# Substitutions in an antibody Fv against a bacterial pleckstrin homology domain protein

The target was a bacterial pleckstrin homology domain-containing protein from Bacillaceae.

Target sequence: MGLFKSGDNKAKHREHAEEFLFEGEELKGTYGLMVDFVAFTSHRILFVDRSLMSKSRSVVVSIPYSKIEECAIEKTGMFSFSNNIEIATKSKTHELQFLKDSDVMEFYRELTERMCRG

Starting antibody, with heavy (HC) and light (LC) chains each numbered sequentially: VH: EVQLVESGGGLVQPGGSLRLSCAASGFDLEYSPMHWVRQAPGKGLEWVAYILPRIGSTSYADSVKGRFTISADTSKNTAYLQMNSLRAEDTAVYYCARFQFLQGGTLDYWGQGTLVTVSS VL: DIQMTQSPSSLSASVGDRVTITCRASQSYFNYLAWYQQKPGKAPKLLIYSASSLQSGVPSRFSGSRSGTDFTLTISSLQPEDFATYYCQQYDSTTQSLTFGQGTKVEIK

All structures and changes in binding described here were computed predictions, not measurements.

Design 1. LC Tyr91, which hydrogen-bonded from CDR-L3 to target Gln97, was changed to Leu. The predicted effect on binding was neutral, and the starting antibody remained the baseline. Leu91 made no steady contact. Elsewhere, LC Thr94 and Gln96 engaged target Asn83 and Met34, respectively, while some HC contacts with target Met34, Ser51 and Lys55 were lost. The gains may have offset the losses.

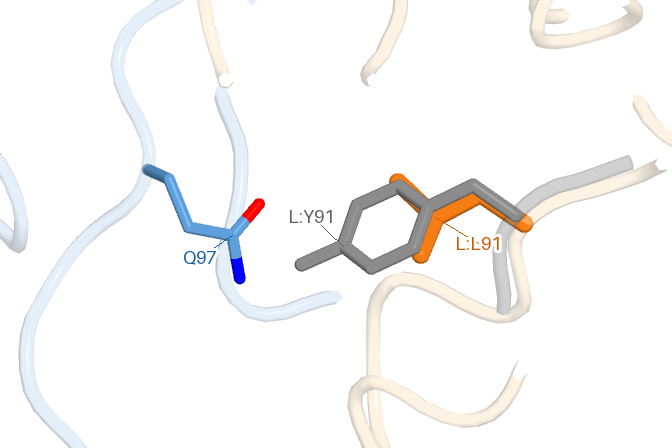
LC Tyr91 to Leu beside target Gln97, with the old side chain gray, the new one orange and the target blue. Throughout, dashed lines are the polar contacts of just the one model drawn; the text counts only contacts that most of the models share.

Design 2. LC Ser93 to Ile replaced a CDR-L3 residue that hydrogen-bonded to target Asn84. The substitution seemed to hurt predicted binding and was discarded. The antibody could not be placed reliably on the target. Isoleucine has no hydroxyl and is bulkier than serine, so it probably suited this polar site poorly.

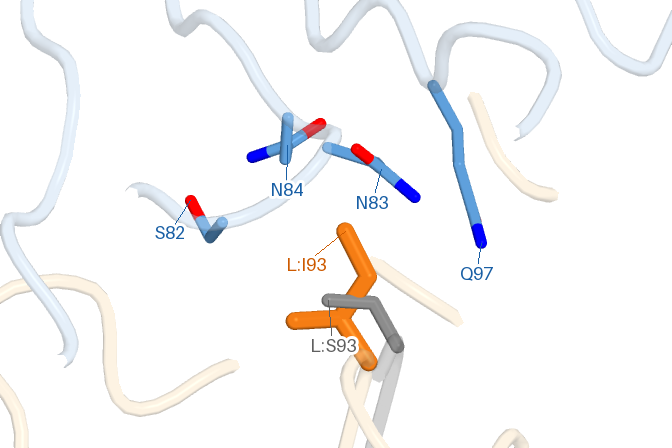
LC Ser93 to Ile, with target Ser82, Asn83, Asn84 and Gln97.

Design 3. HC Ile55 to Ala was paired with LC Tyr32 to Pro. Ile55, in CDR-H2, had rested against target Met34 and Leu99, while Tyr32, in CDR-L1, had hydrogen-bonded to target Asn84 and lain against Glu95. Introduced into the baseline, the pair was a large setback for predicted binding and was not kept. No dependable complex emerged. Alanine may have removed hydrophobic contact, and proline may have distorted its loop.

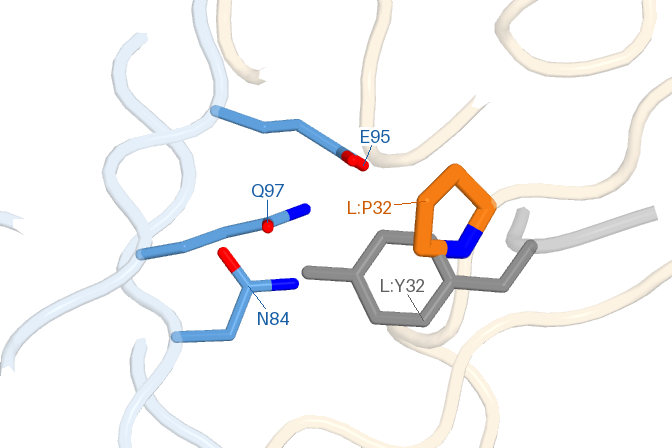
LC Tyr32 to Pro, with target Asn84, Glu95 and Gln97.

Design 4. This design combined HC Arg54 to Tyr, HC Phe101 to Trp and LC Tyr29 to Phe. Arg54, in CDR-H2, had hydrogen-bonded to the backbone of target Leu33 and Met34. Phe101, in CDR-H3, had covered target Met34, Val35 and Gln97. Tyr29, in CDR-L1, had contacted target Ala72 and bonded through its own backbone to Glu74. Predicted binding with these substitutions worsened, and the baseline stood. The binding mode was uncertain, but losing arginine's hydrogen bonds or crowding the site with tryptophan could have contributed.

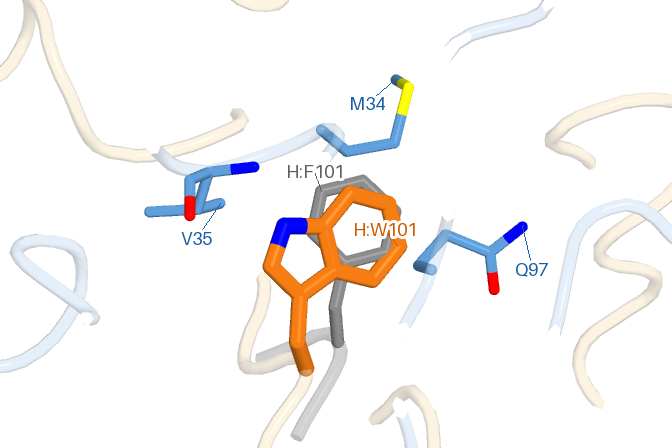
HC Phe101 to Trp, with target Met34, Val35 and Gln97.

Design 5. HC Asp28 to Arg accompanied LC Tyr29 to His. Asp28, in CDR-H1, had lain against target Lys55, and Tyr29 had contacted target Ala72 and Glu74. Given this pair, predicted binding dropped steeply, and neither substitution was retained. The new contacts could not be assigned. Arginine may have been repelled by the lysine, and the more polar histidine may have covered the alanine less well.

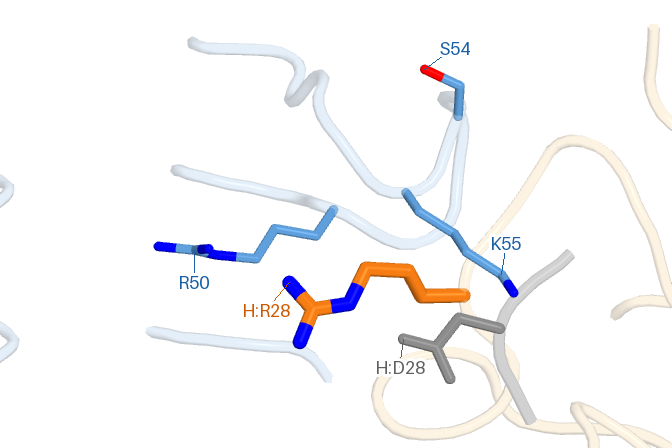
HC Asp28 to Arg, with target Arg50, Ser54 and Lys55.

Design 6. HC Arg54 to Tyr and LC Tyr29 to Phe were joined by LC Thr95 to Ser in CDR-L3. Arg54 had bonded to target Leu33 and Met34, Tyr29 had met target Ala72 and Glu74, and Thr95 had no consistent partner. The set was predicted to underperform the baseline by a wide margin and was rejected. Its orientation on the target was unresolved. Since HC Phe101 was intact, the two substitutions shared with design 4 came under suspicion, although neither was isolated.

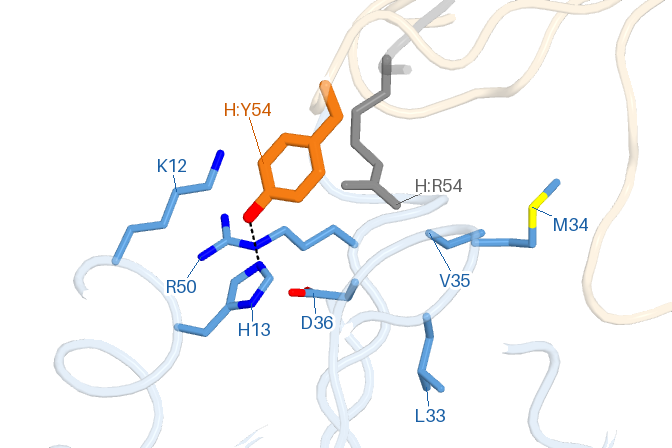
HC Arg54 to Tyr, with target residues including Leu33, Met34, Val35, Asp36 and Arg50.

Design 7. LC Tyr29 to Lys was combined with LC Ser50 to Phe. Tyr29 had contacted target Ala72 and Glu74, whereas Ser50, in CDR-L2, had only grazed target Glu95. The predicted effect was strongly unfavorable, leaving the baseline unchanged. The modelled complex was too uncertain to interpret. Any attraction between lysine and Glu74 was perhaps outweighed by lost aromatic packing or by the added bulk near Glu95.

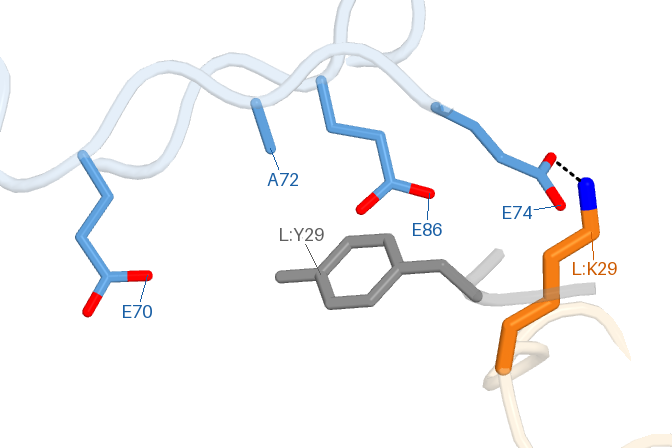
LC Tyr29 to Lys, with target Glu70, Ala72, Glu74 and Glu86.

Design 8. HC Phe27 to Leu and HC Ser32 to Lys, both in CDR-H1, were made with LC Ser93 to Asn. Phe27 had brushed target Met53 and Ser54, Ser32 had hydrogen-bonded to the backbone of target Ser51, and Ser93 had bonded to target Asn84. The changes seemed to hurt predicted binding severely and were set aside. No clear arrangement was obtained. Either serine may have occupied a space too tight for a longer side chain.

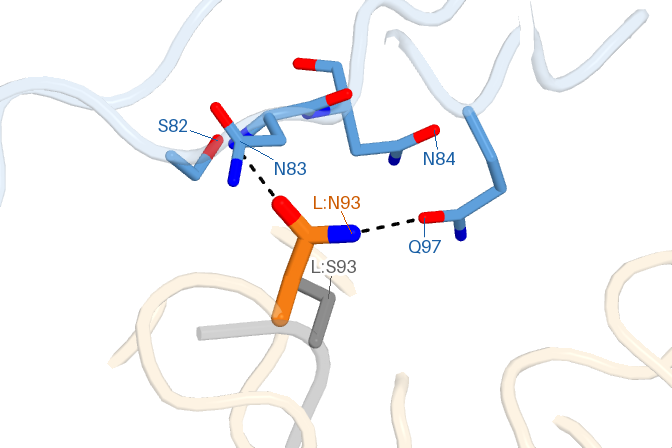
LC Ser93 to Asn, with target Ser82, Asn83, Asn84 and Gln97.

Design 9. LC Tyr32 to Leu replaced the residue that bonded to target Asn84 and lay against both Asn84 and Glu95. Introduced alone, it was a neutral change for predicted binding, and the baseline kept tyrosine. Leucine preserved the Glu95 packing but lost Asn84. Hydrogen bonds from LC Ser28 and Tyr29 to target Glu74, and from LC Ser93 to Asn84, also disappeared, while HC Leu102 gained contact with target Phe47. This tolerance suggested that losing tyrosine's hydrogen bond did not by itself explain design 3.

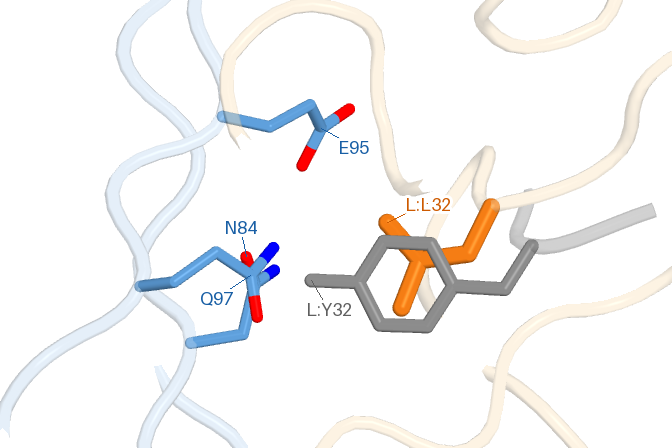
LC Tyr32 to Leu, with target Asn84, Glu95 and Gln97.

Design 10. HC Glu30 to Asp shortened a CDR-H1 side chain that had no lasting contact with the target. Predicted binding held, and the substitution was not adopted. Aspartate also found no partner, so conserving the charge at this position probably left the interface undisturbed.

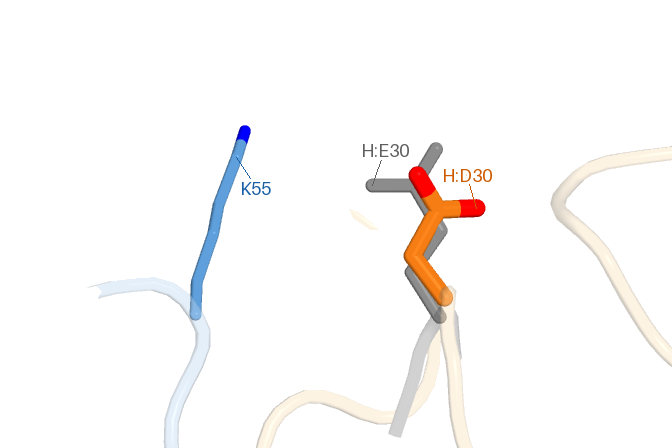
HC Glu30 to Asp, with target Lys55.

Design 11. HC Tyr31 to Lys replaced a CDR-H1 ring that rested against target Arg50. Given this substitution, predicted binding dropped, so tyrosine stayed. Lysine could not be located with confidence, but a positive charge beside the arginine was a plausible source of repulsion.

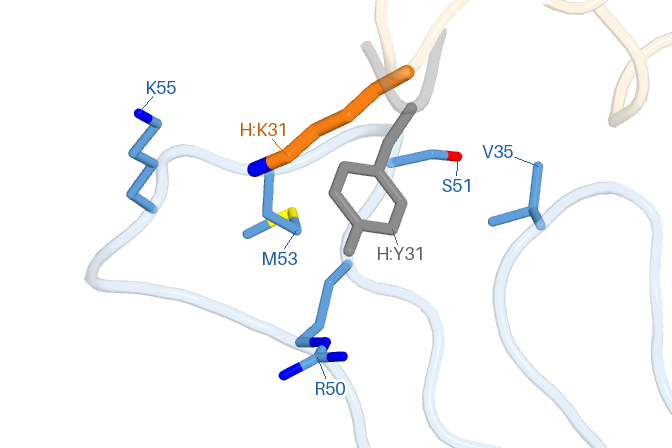
HC Tyr31 to Lys, with target Val35, Arg50, Ser51, Met53 and Lys55.

Design 12. The HC received Ser32 to Thr, Arg54 to Trp and Gly104 to Asn. Ser32 had bonded to the target backbone at Ser51, and Arg54 at Leu33 and Met34, while Gly104, in CDR-H3, had lightly touched target Glu95. The set underperformed the baseline in predicted binding and was discarded. Without a trustworthy complex, lost hydrogen bonds, added bulk and reduced loop flexibility all remained possible causes.

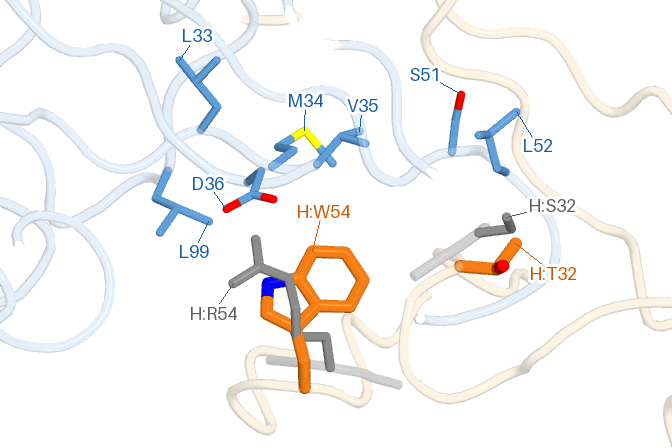
HC Arg54 to Trp and Ser32 to Thr, with target residues including Leu33, Met34, Val35 and Ser51.

Design 13. HC Gly26 to Val and HC Tyr31 to Leu, in CDR-H1, were combined with LC Gln96 to Met, in CDR-L3. Gly26 had no steady partner, Tyr31 had rested against target Arg50, and Gln96 had skimmed target Met34 and Gln97. The predicted effect was favorable, and this design became the baseline. Val26 grazed target Ser54, Leu31 maintained the Arg50 contact, and Met96 settled against Met34. HC Arg98 also gained a hydrogen bond to the backbone of target Ser51. Hydrophobic contact between the methionines may have helped, and leucine, unlike lysine, met Arg50 without adding charge. No single substitution could be credited.

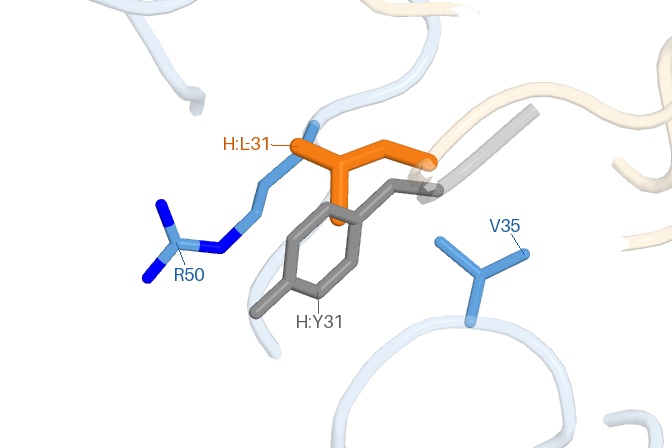
HC Tyr31 to Leu, with target Val35 and Arg50.

Design 14. HC Arg54 to Tyr, HC Phe101 to Trp and LC Tyr29 to Phe were applied to the new baseline. On the target, Arg54 had contacted Leu33, Met34 and Val35; Phe101 had covered Met34, Val35 and Gln97; and Tyr29 had met Ala72 and Glu74. The combination seemed to hurt predicted binding greatly and was rejected. As in design 4, no reliable binding mode emerged, suggesting that at least one of these original residues still mattered.

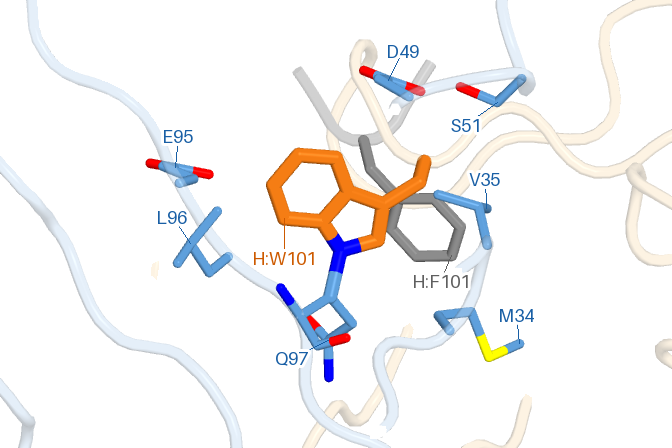
HC Phe101 to Trp, with target residues including Met34, Val35, Glu95 and Gln97.

Design 15. HC Leu102 to Gly was paired with LC Ser93 to Thr. Leu102, in CDR-H3, had lain against target Asp49, while Ser93 had hydrogen-bonded to target Asn84 and, through its backbone, to Gln97. Introduced together, they were an improvement for predicted binding and were carried forward. Thr93 kept both bonds and added packing against both partners, while Gly102 only brushed target Glu95. New hydrogen bonds joined the HC Gly104 backbone to Glu95 and LC Tyr32 to target Glu86, although the HC Arg98 bond was lost. Threonine, branched like isoleucine but retaining a hydroxyl, may have filled the site without sacrificing polarity. Glycine may also have let CDR-H3 settle differently, and the two contributions were not separated.

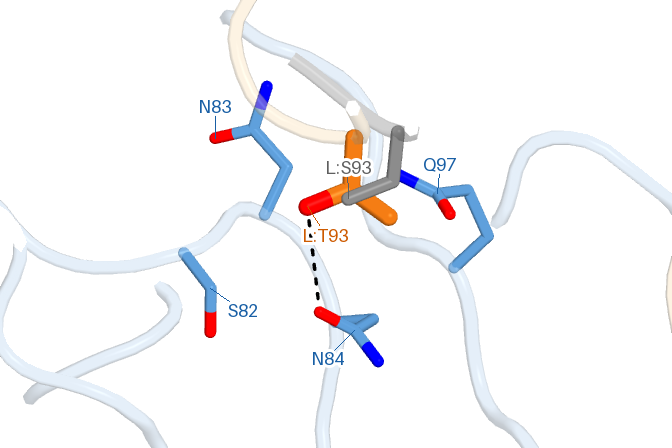
LC Ser93 to Thr, with target Ser82, Asn83, Asn84 and Gln97.

Design 16. HC Gln103 to Arg altered a CDR-H3 residue in marginal contact with target Glu95. Predicted binding with this substitution improved, and it entered the baseline. Arginine's contact with Glu95 was also marginal, so the contacts did not explain the gain. Longer-range attraction to the glutamate was one possibility.

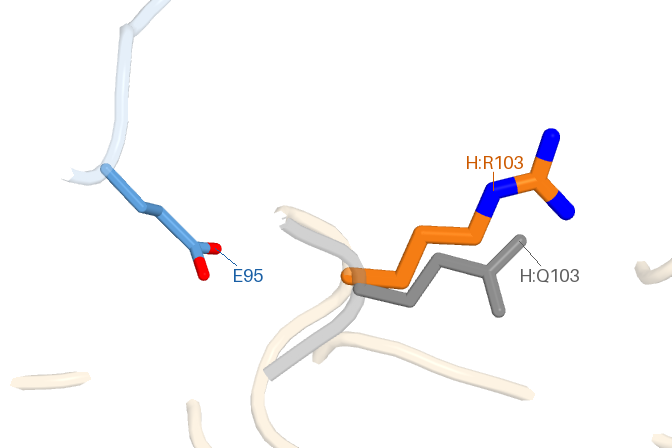
HC Gln103 to Arg, with target Glu95.

Design 17. HC Phe101 to Val was combined with LC Tyr29 to Phe and LC Thr94 to Tyr. Phe101 had covered target Met34 and Val35, Tyr29 had contacted target Ala72 and Glu74, and Thr94, in CDR-L3, had skimmed target Phe81, Ser82, Asn83 and Lys100. Given these substitutions, predicted binding dropped sharply, and the baseline was retained. Val101 met target Met53 instead, Phe29 stayed with Glu74 but lost Ala72, and Tyr94 engaged Lys100. HC Asp28 gained hydrogen bonds to the target backbone, and HC Glu30 formed a salt bridge with target Lys55. However, HC Ile55, LC Tyr32 and LC Met96 lost packing against target Met34, Glu86 and Gln97, respectively. The new polar contacts apparently could not compensate for the lost packing.

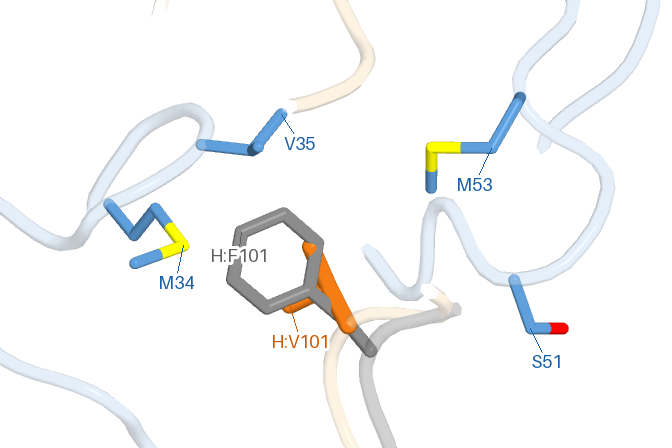
HC Phe101 to Val, with target Met34, Val35, Ser51 and Met53.

Design 16 was the best overall, with predicted binding far better than that of the starting antibody. It carried HC Gly26 to Val, Tyr31 to Leu, Leu102 to Gly and Gln103 to Arg, together with LC Ser93 to Thr and Gln96 to Met, and its interface was modelled with confidence.

Final sequence: VH: EVQLVESGGGLVQPGGSLRLSCAASVFDLELSPMHWVRQAPGKGLEWVAYILPRIGSTSYADSVKGRFTISADTSKNTAYLQMNSLRAEDTAVYYCARFQFGRGGTLDYWGQGTLVTVSS VL: DIQMTQSPSSLSASVGDRVTITCRASQSYFNYLAWYQQKPGKAPKLLIYSASSLQSGVPSRFSGSRSGTDFTLTISSLQPEDFATYYCQQYDTTTMSLTFGQGTKVEIK

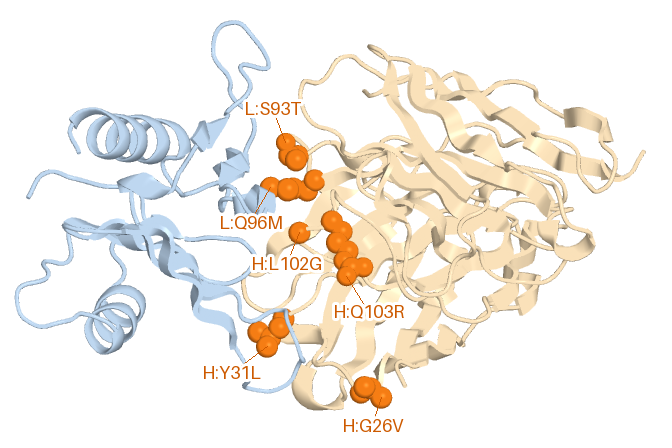
The final complex, with the target pale blue, the antibody pale orange and side chains that differ from the start as orange spheres.

The predictions favored hydrophobic cover for the target patch of Met34, Val35 and Leu99, supplied by HC Leu52, Ile55 and Phe101 and LC Met96, with HC Arg54 bonding to the adjoining backbone. On the target strands, they favored aromatic packing from LC Tyr29 and Phe30 around Ala72, and a small hydroxyl-bearing residue at LC position 93 facing Asn84. An uncharged packing residue suited HC position 31 beside target Arg50, and arginine at HC position 103, near target Glu95, was the only predicted gain traced to a single substitution. LC Tyr32 and Tyr91 each tolerated leucine.

The predictions disfavored lysine at HC position 31 and isoleucine at LC position 93. They also disfavored every design that replaced HC Arg54, HC Phe101 or LC Tyr29, enlarged HC Ser32, put proline at LC position 32 or put arginine at HC position 28 beside target Lys55, although these cautions rested on combined substitutions.